The starting design is an antibody Fv set against a WXG100 family type VII secretion target from Lachnospiraceae.

Target sequence: MEVFKDIAKIQEVAAALSGKNKEFYDSFTELGVKLKTLDEQWEGDDKQAFITQINGDYKVYAEFYDNVNKFVAHLNEVIEKTLGNEKNNIAIVNNRG

Starting design: VH: QVQLQESGPGLVKPSETLSLTCTVSGFSDSGALDHWVRQAPGKGLEWLGVILGGWVTNYNTPFTSRLTISVDTSKNQFSLKLSSVTAADTAVYYCARTTKSYRMHWGQGTLVTVSS VL: EIVLTQSPDFQSVTPKEKVTITCRASQSIIDFLHWYQQKPDQSPKLLIKHASTLLSGIPSRFSGSGSGTDFTLTINSLEAEDAATYYCQQVQSLKITFGQGTKLEIK

This is the structural model for those sequences.
Amino acid sequence: MEVFKDIAKIQEVAAALSGKNKEFYDSFTELGVKLKTLDEQWEGDDKQAFITQINGDYKVYAEFYDNVNKFVAHLNEVIEKTLGNEKNNIAIVNNRG
Amino acid sequence: QVQLQESGPGLVKPSETLSLTCTVSGFSDSGALDHWVRQAPGKGLEWLGVILGGWVTNYNTPFTSRLTISVDTSKNQFSLKLSSVTAADTAVYYCARTTKSYRMHWGQGTLVTVSS
Amino acid sequence: EIVLTQSPDFQSVTPKEKVTITCRASQSIIDFLHWYQQKPDQSPKLLIKHASTLLSGIPSRFSGSGSGTDFTLTINSLEAEDAATYYCQQVQSLKITFGQGTKLEIK
Repeated sequence: MEVFKDIAKIQEVAAALSGKNKEFYDSFTELGVKLKTLDEQWEGDDKQAFITQINGDYKVYAEFYDNVNKFVAHLNEVIEKTLGNEKNNIAIVNNRG
Repeated sequence: QVQLQESGPGLVKPSETLSLTCTVSGFSDSGALDHWVRQAPGKGLEWLGVILGGWVTNYNTPFTSRLTISVDTSKNQFSLKLSSVTAADTAVYYCARTTKSYRMHWGQGTLVTVSS
Repeated sequence: EIVLTQSPDFQSVTPKEKVTITCRASQSIIDFLHWYQQKPDQSPKLLIKHASTLLSGIPSRFSGSGSGTDFTLTINSLEAEDAATYYCQQVQSLKITFGQGTKLEIK
């Protein structure tokens, strides 16, 4: 009962995280458009330093995107194992009753 | 509406640098990740790398020492340079752009042959 | 690296038949799998995104299913124009990868 209730919450969280990460991906693509506009409109000595900073920050954000997806994949594995164990436990009880 | 077209030499000598340009036309205000992908004759698709907005690159690991992807935003172009080519680099090269909702738009491809 | 393995590598099929192509991922990729069709001398064309979402303009005979590690592309009534090579692509990582391809030919 409580394990099944926790599984439903885990399923809801996994779906929400996956959905939010898809929105984050769209933000990535929009960032490219904005950076392109900035690149076209900016001339100055500080531009190269900003490019270097953004490259570092982008790599961190790219790792976060990948890590959220890995985390959701892990939650789904836990859900599958837990549901499989519950089916086995139900089958054992039914065979004995 | 978005169209991509590859251009560059179709023949490159071994040990030289393969250089291609992708020209993007149409409106691209729905977001952009710009990719290069290749396909050796009779083989499958191989992703080479991506550039975001002319600034941020992420290369497939085997290519990190030989590959440069760059952008000329004033011409709405992005480019591929692959150094030290061998016959194994003979392929059809595609440029591609990913926009919102994971939509990927492809160029028509250009064959580059590496031969003496 | 996320490896995608397609089955079969090649299939000779009769028009109007149901065709099933599989893609297996080396680790869970949730629903972050896309399907492409590539006809000879053409660039790849996106058919299905996120395992099961059919792109507009793609015939309804195409469908996709699966999540996690096992995915299926189905063509419910094959047309002659469907002769092509089909690729799966994972986008769980920004370092994308493709399956090796499945070539369909018409008998």

Every structure and binding effect described here is computed, not measured. Binder residues carry H: or L: for the heavy or light chain, target residues have no prefix, and numbering runs sequentially along each chain.

The Fv lies across the target's helices. H:L52, H:W55 and H:V56 cover a largely nonpolar patch including F28, L35, I51 and Y58, while CDR-H3 meets K22, Y25, D26 and E30. The light chain reaches from A62 to A73, and also to K22 and Y25. Each variant is compared with the parent, the best design so far.

## Variant 1

Problem: If H:G53Q/H:V56P/L:S93Y were made, would it lose grip on the target?

Solution: Yes, its predicted grip loosens. In the parent, H:G53 lies close to G32, L35 and K36, H:V56 rests on I54, N55 and Y58, and L:S93 hydrogen-bonds to D66. Larger side chains may crowd these sites, and proline may distort CDR-H2, but the variant has no reliable pose to check.

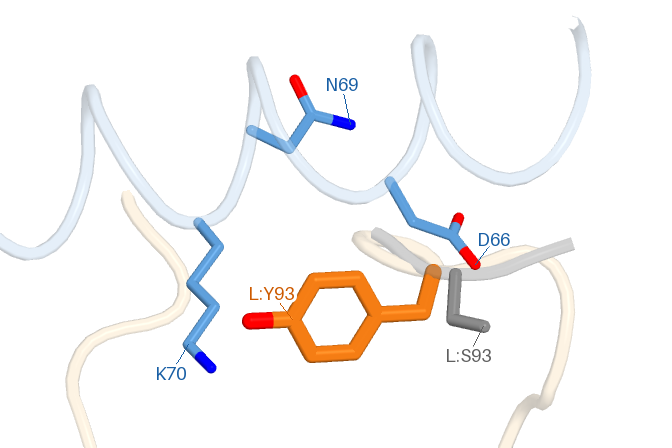
L:S93Y beside D66, N69 and K70, with the old side chain gray, the new one orange and target residues blue. Throughout, dashed lines are the polar contacts of just the one model drawn; the text follows the consensus of the predictions, so the two can differ.

## Variant 2

Problem: Is H:V56L/H:T98V/L:S28V favourable or unfavourable for binding?

Solution: Unfavourable, by prediction. H:V56 originally meets I54, N55 and Y58, H:T98 meets Y25, and L:S28 meets A73. Each replacement is more hydrophobic, which suggests that greasiness alone is not enough. The new contacts are too uncertain to explain the loss.

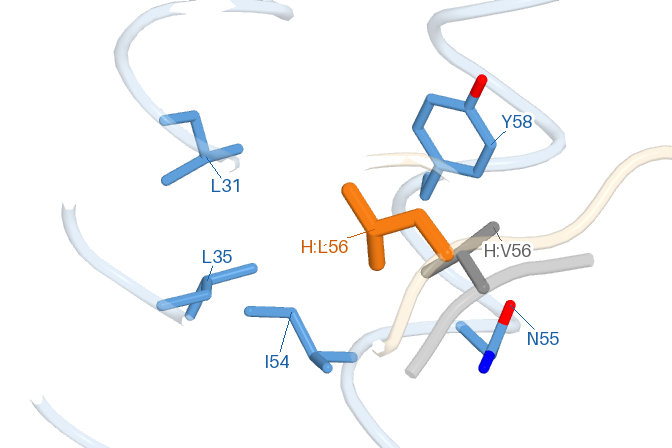
H:V56L with L31, L35, I54, N55 and Y58.

## Variant 3

Problem: How does H:D29L/H:L33K/L:Q92N affect recognition of the target?

Solution: Predicted recognition suffers. H:L29 only grazes V33, as the aspartate does. H:K33 stays against Y25 and T29 and adds a salt bridge to D26. The shorter L:N92 keeps the backbone hydrogen bond to N69 but loses the packing there, and H:W55 leaves F50. The salt bridge may not repay the lost packing and the cost of partly burying lysine.

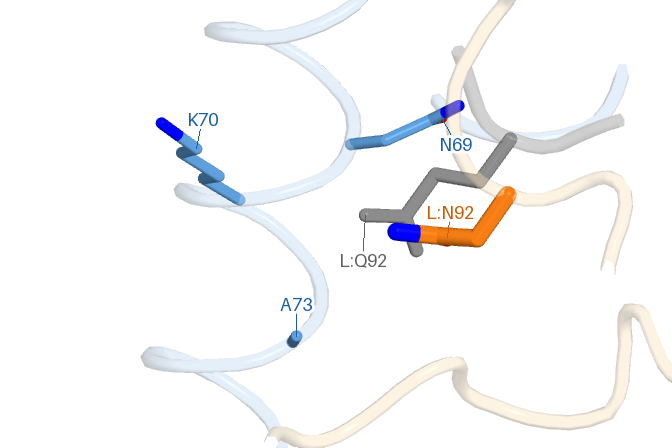
L:Q92N with N69, K70 and A73.

## Variant 4

Problem: If H:G31Y/H:R97K were the only difference from the parent, would binding remain the same?

Solution: No, it is expected to decrease. H:G31 skims T29, E30 and V33, where tyrosine may lack room. H:R97 sits near the like-charged K36, and lysine keeps that positive charge. The variant cannot be placed reliably, so the cause stays open.

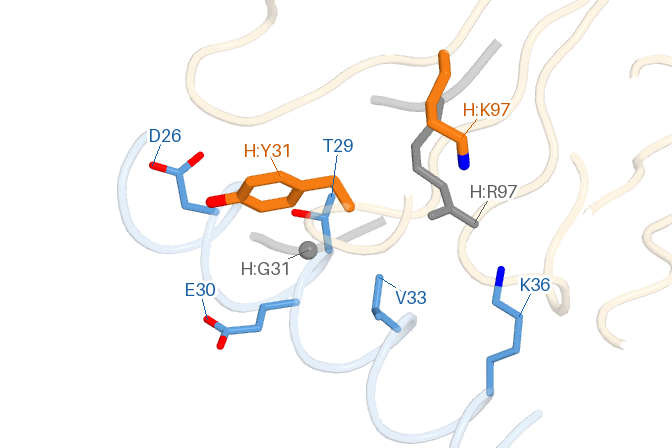
H:G31Y/H:R97K with T29, E30, V33 and K36.

## Variant 5

Problem: Would H:G31D/H:Y102K/L:L94F lose grip on the target?

Solution: Yes, its modelled grip loosens greatly. In the parent, H:Y102 lies against K22 and Y25 and hydrogen-bonds to Y65, while L:L94 fits among Y25, A62 and Y65. No dependable pose emerges, but lysine near K22 and aspartate near E30 could both be repelled, and phenylalanine may fit the leucine's site poorly.

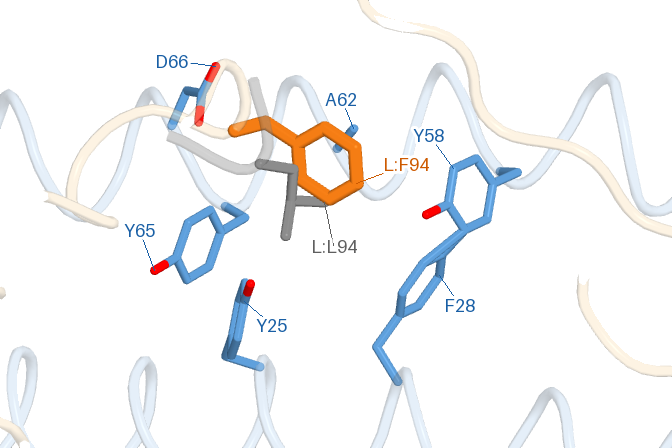
L:L94F with Y25, F28, Y58, A62 and Y65.

## Variant 6

Problem: Would you call H:S28A/H:L52R/H:T99Q favourable or unfavourable for binding?

Solution: Strongly unfavourable in the prediction. H:S28 and H:T99 have little contact to lose, whereas H:L52 presses on F28, G32 and Y58. Burying arginine's charge there is a plausible culprit, though the mutation is not isolated and the new pose is uncertain.

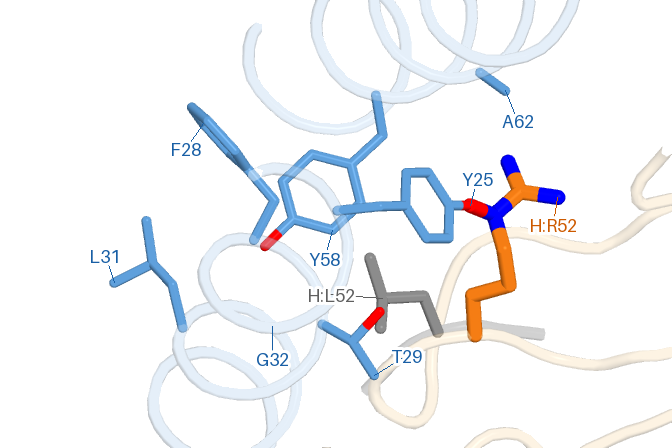
H:L52R with F28, L31, G32 and Y58.

## Variant 7

Problem: Can you work out what H:L52F/H:G54A/H:T98Q does to recognition?

Solution: Predicted recognition improves, and this variant becomes the parent. H:F52 keeps the leucine's partners, F28, G32 and Y58, and also reaches L35. H:A54 touches D39, where glycine has no steady contact, and H:Q98 trades packing on Y25 for a hydrogen bond. H:W55 gains L38 and a hydrogen bond to D39, although L:S93 loses its bond to D66. Fuller packing around CDR-H2 may explain the gain, but the credit belongs to the set.

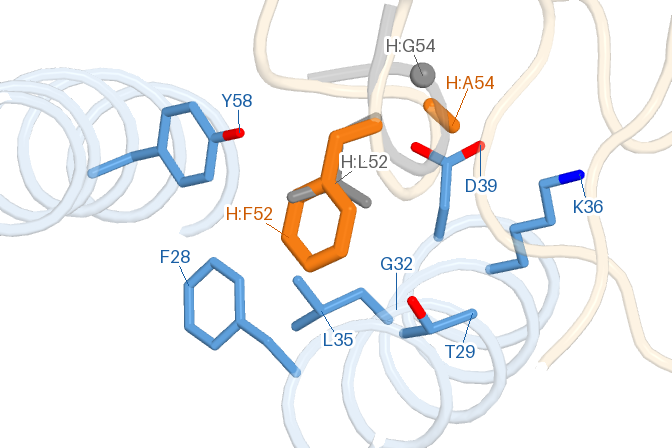
H:L52F/H:G54A with F28, G32, L35, D39 and Y58.

## Variant 8

Problem: With H:F52I/H:G53D/L:L94I as the only difference from the parent, would binding stay the same?

Solution: No, computed binding falls sharply. The mutations remove the ring lying on F28 and Y58, put a charge beside G32, L35 and K36, and move the branch point of the side chain facing Y25 and Y65. Any of these could spoil the fit, and there is no trustworthy pose to tell us which.

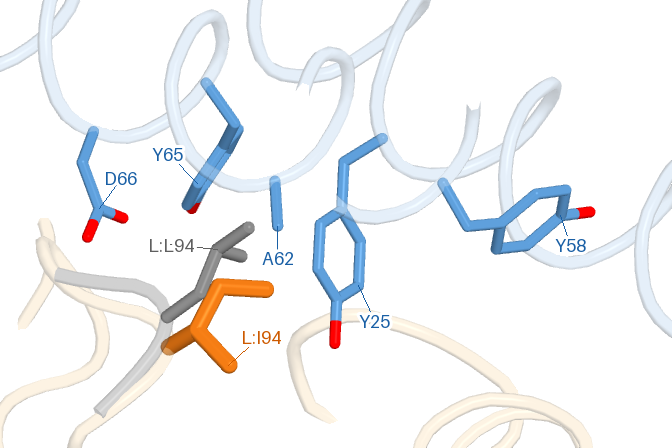
L:L94I with Y25, A62, Y65 and D66.

## Variant 9

Problem: If H:F52L/L:D31P were made, would it lose grip?

Solution: Yes, its grip is predicted to loosen. The pose shifts, and H:L52 meets Y25, F28 and T29, giving up G32, L35 and Y58. Proline removes the salt bridge from L:D31 to K22 and finds no lasting contact. Both losses may contribute.

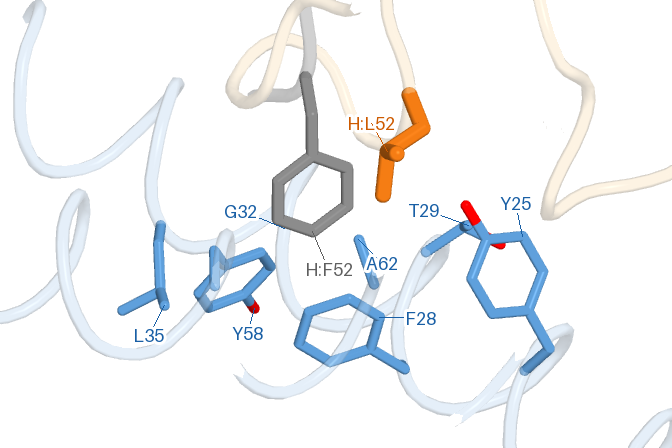
H:F52L with Y25, F28, T29, G32, L35 and Y58.

## Variant 10

Problem: Is H:S101G/L:F32N favourable or unfavourable for binding?

Solution: Favourable, by prediction, so both mutations pass into the parent. Yet H:G101 gives up the serine's backbone hydrogen bond to D26, and L:N32 only brushes K22 and N69, where phenylalanine covers these and S18. Elsewhere, L:Q92 gains a hydrogen bond to the backbone of N69 and L:S93 regains D66. CDR-L3 may settle better, but contacts at the mutated sites do not explain the result.

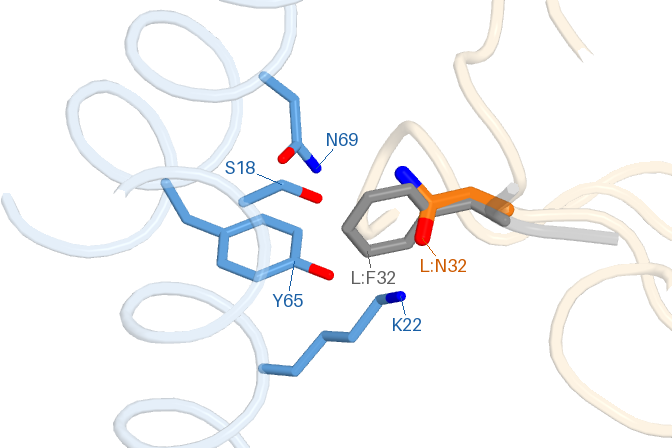
L:F32N with S18, K22, Y65 and N69.

## Variant 11

Problem: What effect does H:A32P/L:Q92L/L:L94W have on recognition?

Solution: Modelled recognition suffers. H:P32 keeps the alanine's contacts with T29, G32 and V33. L:L92 abandons the hydrogen bonds and packing at N69 to lean on D66. L:W94 extends to F28 and Y58 but loses the backbone bond to D66, and L:V91 loses its own to Y65. The extra bulk may push CDR-L3 away from its polar partners.

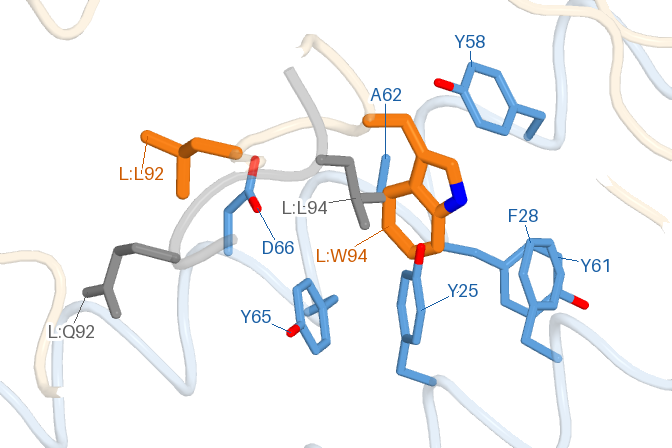
L:Q92L/L:L94W with Y25, F28, Y58, Y65 and D66.

## Variant 12

Problem: If only H:G31L/H:A32E/H:G53L separated a variant from the parent, would binding be unchanged?

Solution: No, it is expected to drop steeply. The parent's small residues hug the helix: H:G31 makes a backbone hydrogen bond to K36, H:A32 sits on T29, G32 and V33, and H:G53 skirts G32, L35 and K36. Crowding is a reasonable inference, though the variant's placement is unresolved.

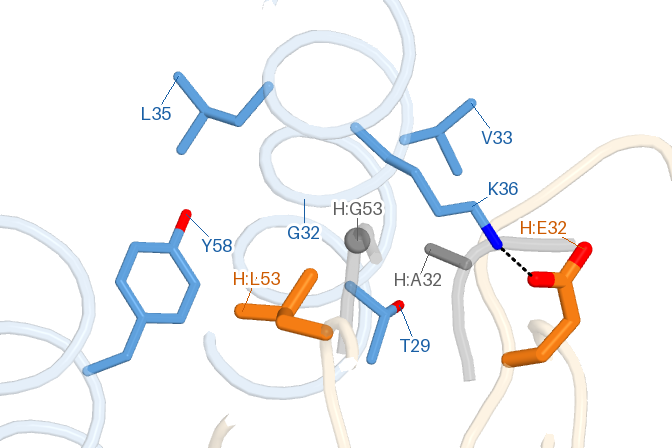
H:A32E/H:G53L with T29, G32, V33, L35 and K36.

## Variant 13

Problem: Would H:A32Y/L:N32F/L:Q92F lose grip on the target?

Solution: No, its predicted grip tightens, and it becomes the parent. L:F92 gives up glutamine's bond to the backbone of N69 but keeps its own backbone bond, and spreads over N69, K70 and A73. The restored L:F32 again covers S18, K22 and N69. H:Y32 exchanges the alanine's packing for a backbone hydrogen bond with T29, while H:G31 and H:D34 let go of K36. Broader aromatic packing by the light chain may outweigh the losses, though no mutation is tested alone.

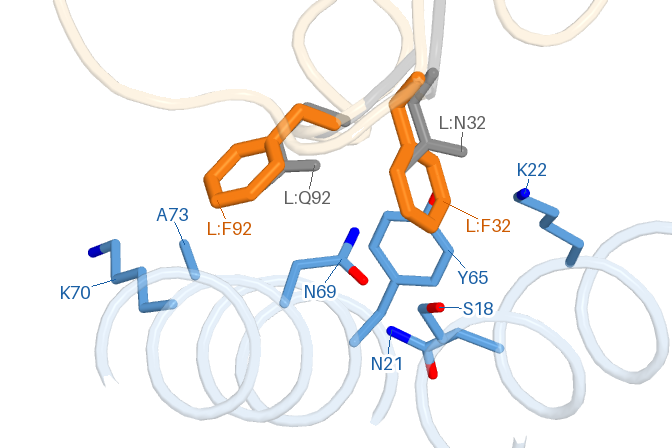
L:N32F/L:Q92F with S18, K22, N69, K70 and A73.

## Variant 14

Problem: Would you judge H:H35M/H:T99N/L:D31Q favourable or unfavourable for binding?

Solution: Unfavourable, as computed. H:M35 loses a faint contact with Y25, as H:N99 does with D26 and T29. Neutral L:Q31 cannot keep the salt bridge to K22. The pose shifts, and H:L33 leaves Y25 and F28. Variant 9 also loses this bridge and shifts, suggesting that the charge pair helps position the Fv.

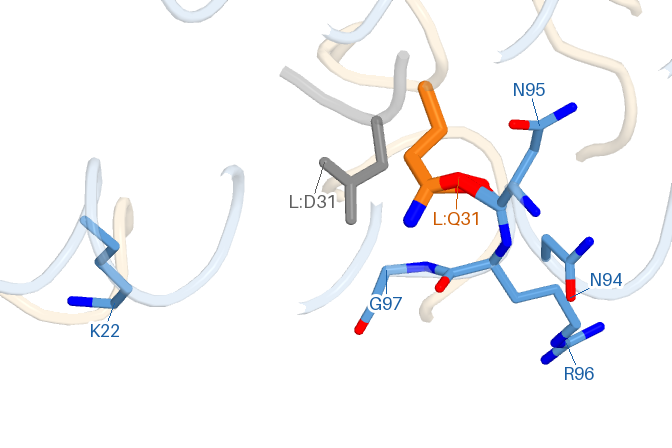
L:D31Q with K22 and the target's N94, N95, R96 and G97.

## Variant 15

Problem: How does L:I30L/L:H50Q change recognition of the target?

Solution: Predicted recognition suffers. L:L30 holds V72 and A73 but misses N69, and L:Q50 scarcely reaches K22, against which histidine rests. H:L33 also loses Y25 and F28. Isoleucine's branching and histidine's flat ring may simply match this surface better.

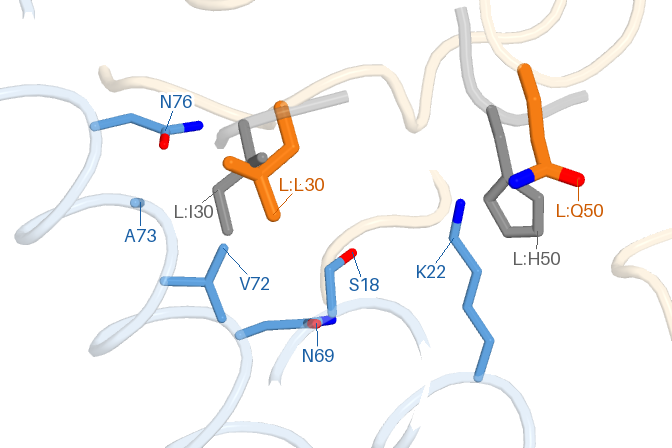
L:I30L/L:H50Q with K22, N69, V72 and A73.

## What the target wants

The best design is variant 13, predicted to bind far better than the start, with a confidently modelled interface. It carries H:A32Y/H:L52F/H:G54A/H:T98Q/H:S101G/L:Q92F.

Final design: VH: QVQLQESGPGLVKPSETLSLTCTVSGFSDSGYLDHWVRQAPGKGLEWLGVIFGAWVTNYNTPFTSRLTISVDTSKNQFSLKLSSVTAADTAVYYCARQTKGYRMHWGQGTLVTVSS VL: EIVLTQSPDFQSVTPKEKVTITCRASQSIIDFLHWYQQKPDQSPKLLIKHASTLLSGIPSRFSGSGSGTDFTLTINSLEAEDAATYYCQQVFSLKITFGQGTKLEIK

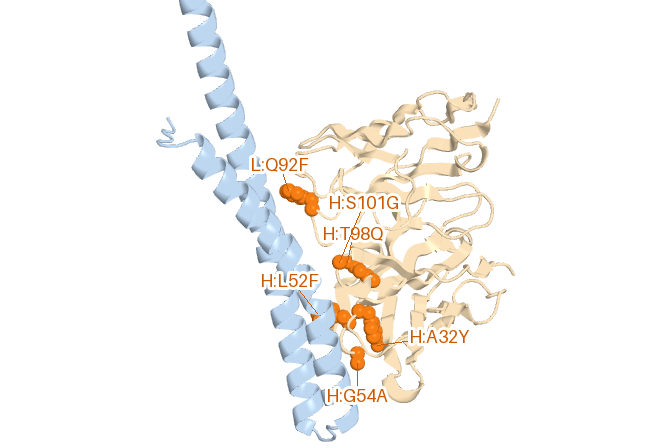
The final complex, with the target pale blue, the binder pale orange and side chains that differ from the start as orange spheres.

Because the mutations come in groups, preferences at single positions are inferences. The predictions favour nonpolar cover from CDR-H2: aromatic H:F52 on F28 and Y58, small H:A54 beside D39, H:W55 among L35, L38, F50 and I51, and H:V56 on I54 and Y58. Around Y25, they favour hydrophobic H:L33, H:Y102 and L:L94. Along N69 and A73, they favour branched L:I30 and aromatic L:F92, with CDR-L3's backbone hydrogen bonds to Y65, D66 and N69 intact. Complementary charges flank this core, L:D31 with K22 and H:K100 with E30. Light-chain position 32 is less settled, since both asparagine and phenylalanine appear in improved variants.

The predictions disfavour charges at the hydrophobic positions, replacing H:G31 or H:G53 with larger residues, reshaping H:V56 or L:L94, and removing the acid that faces K22.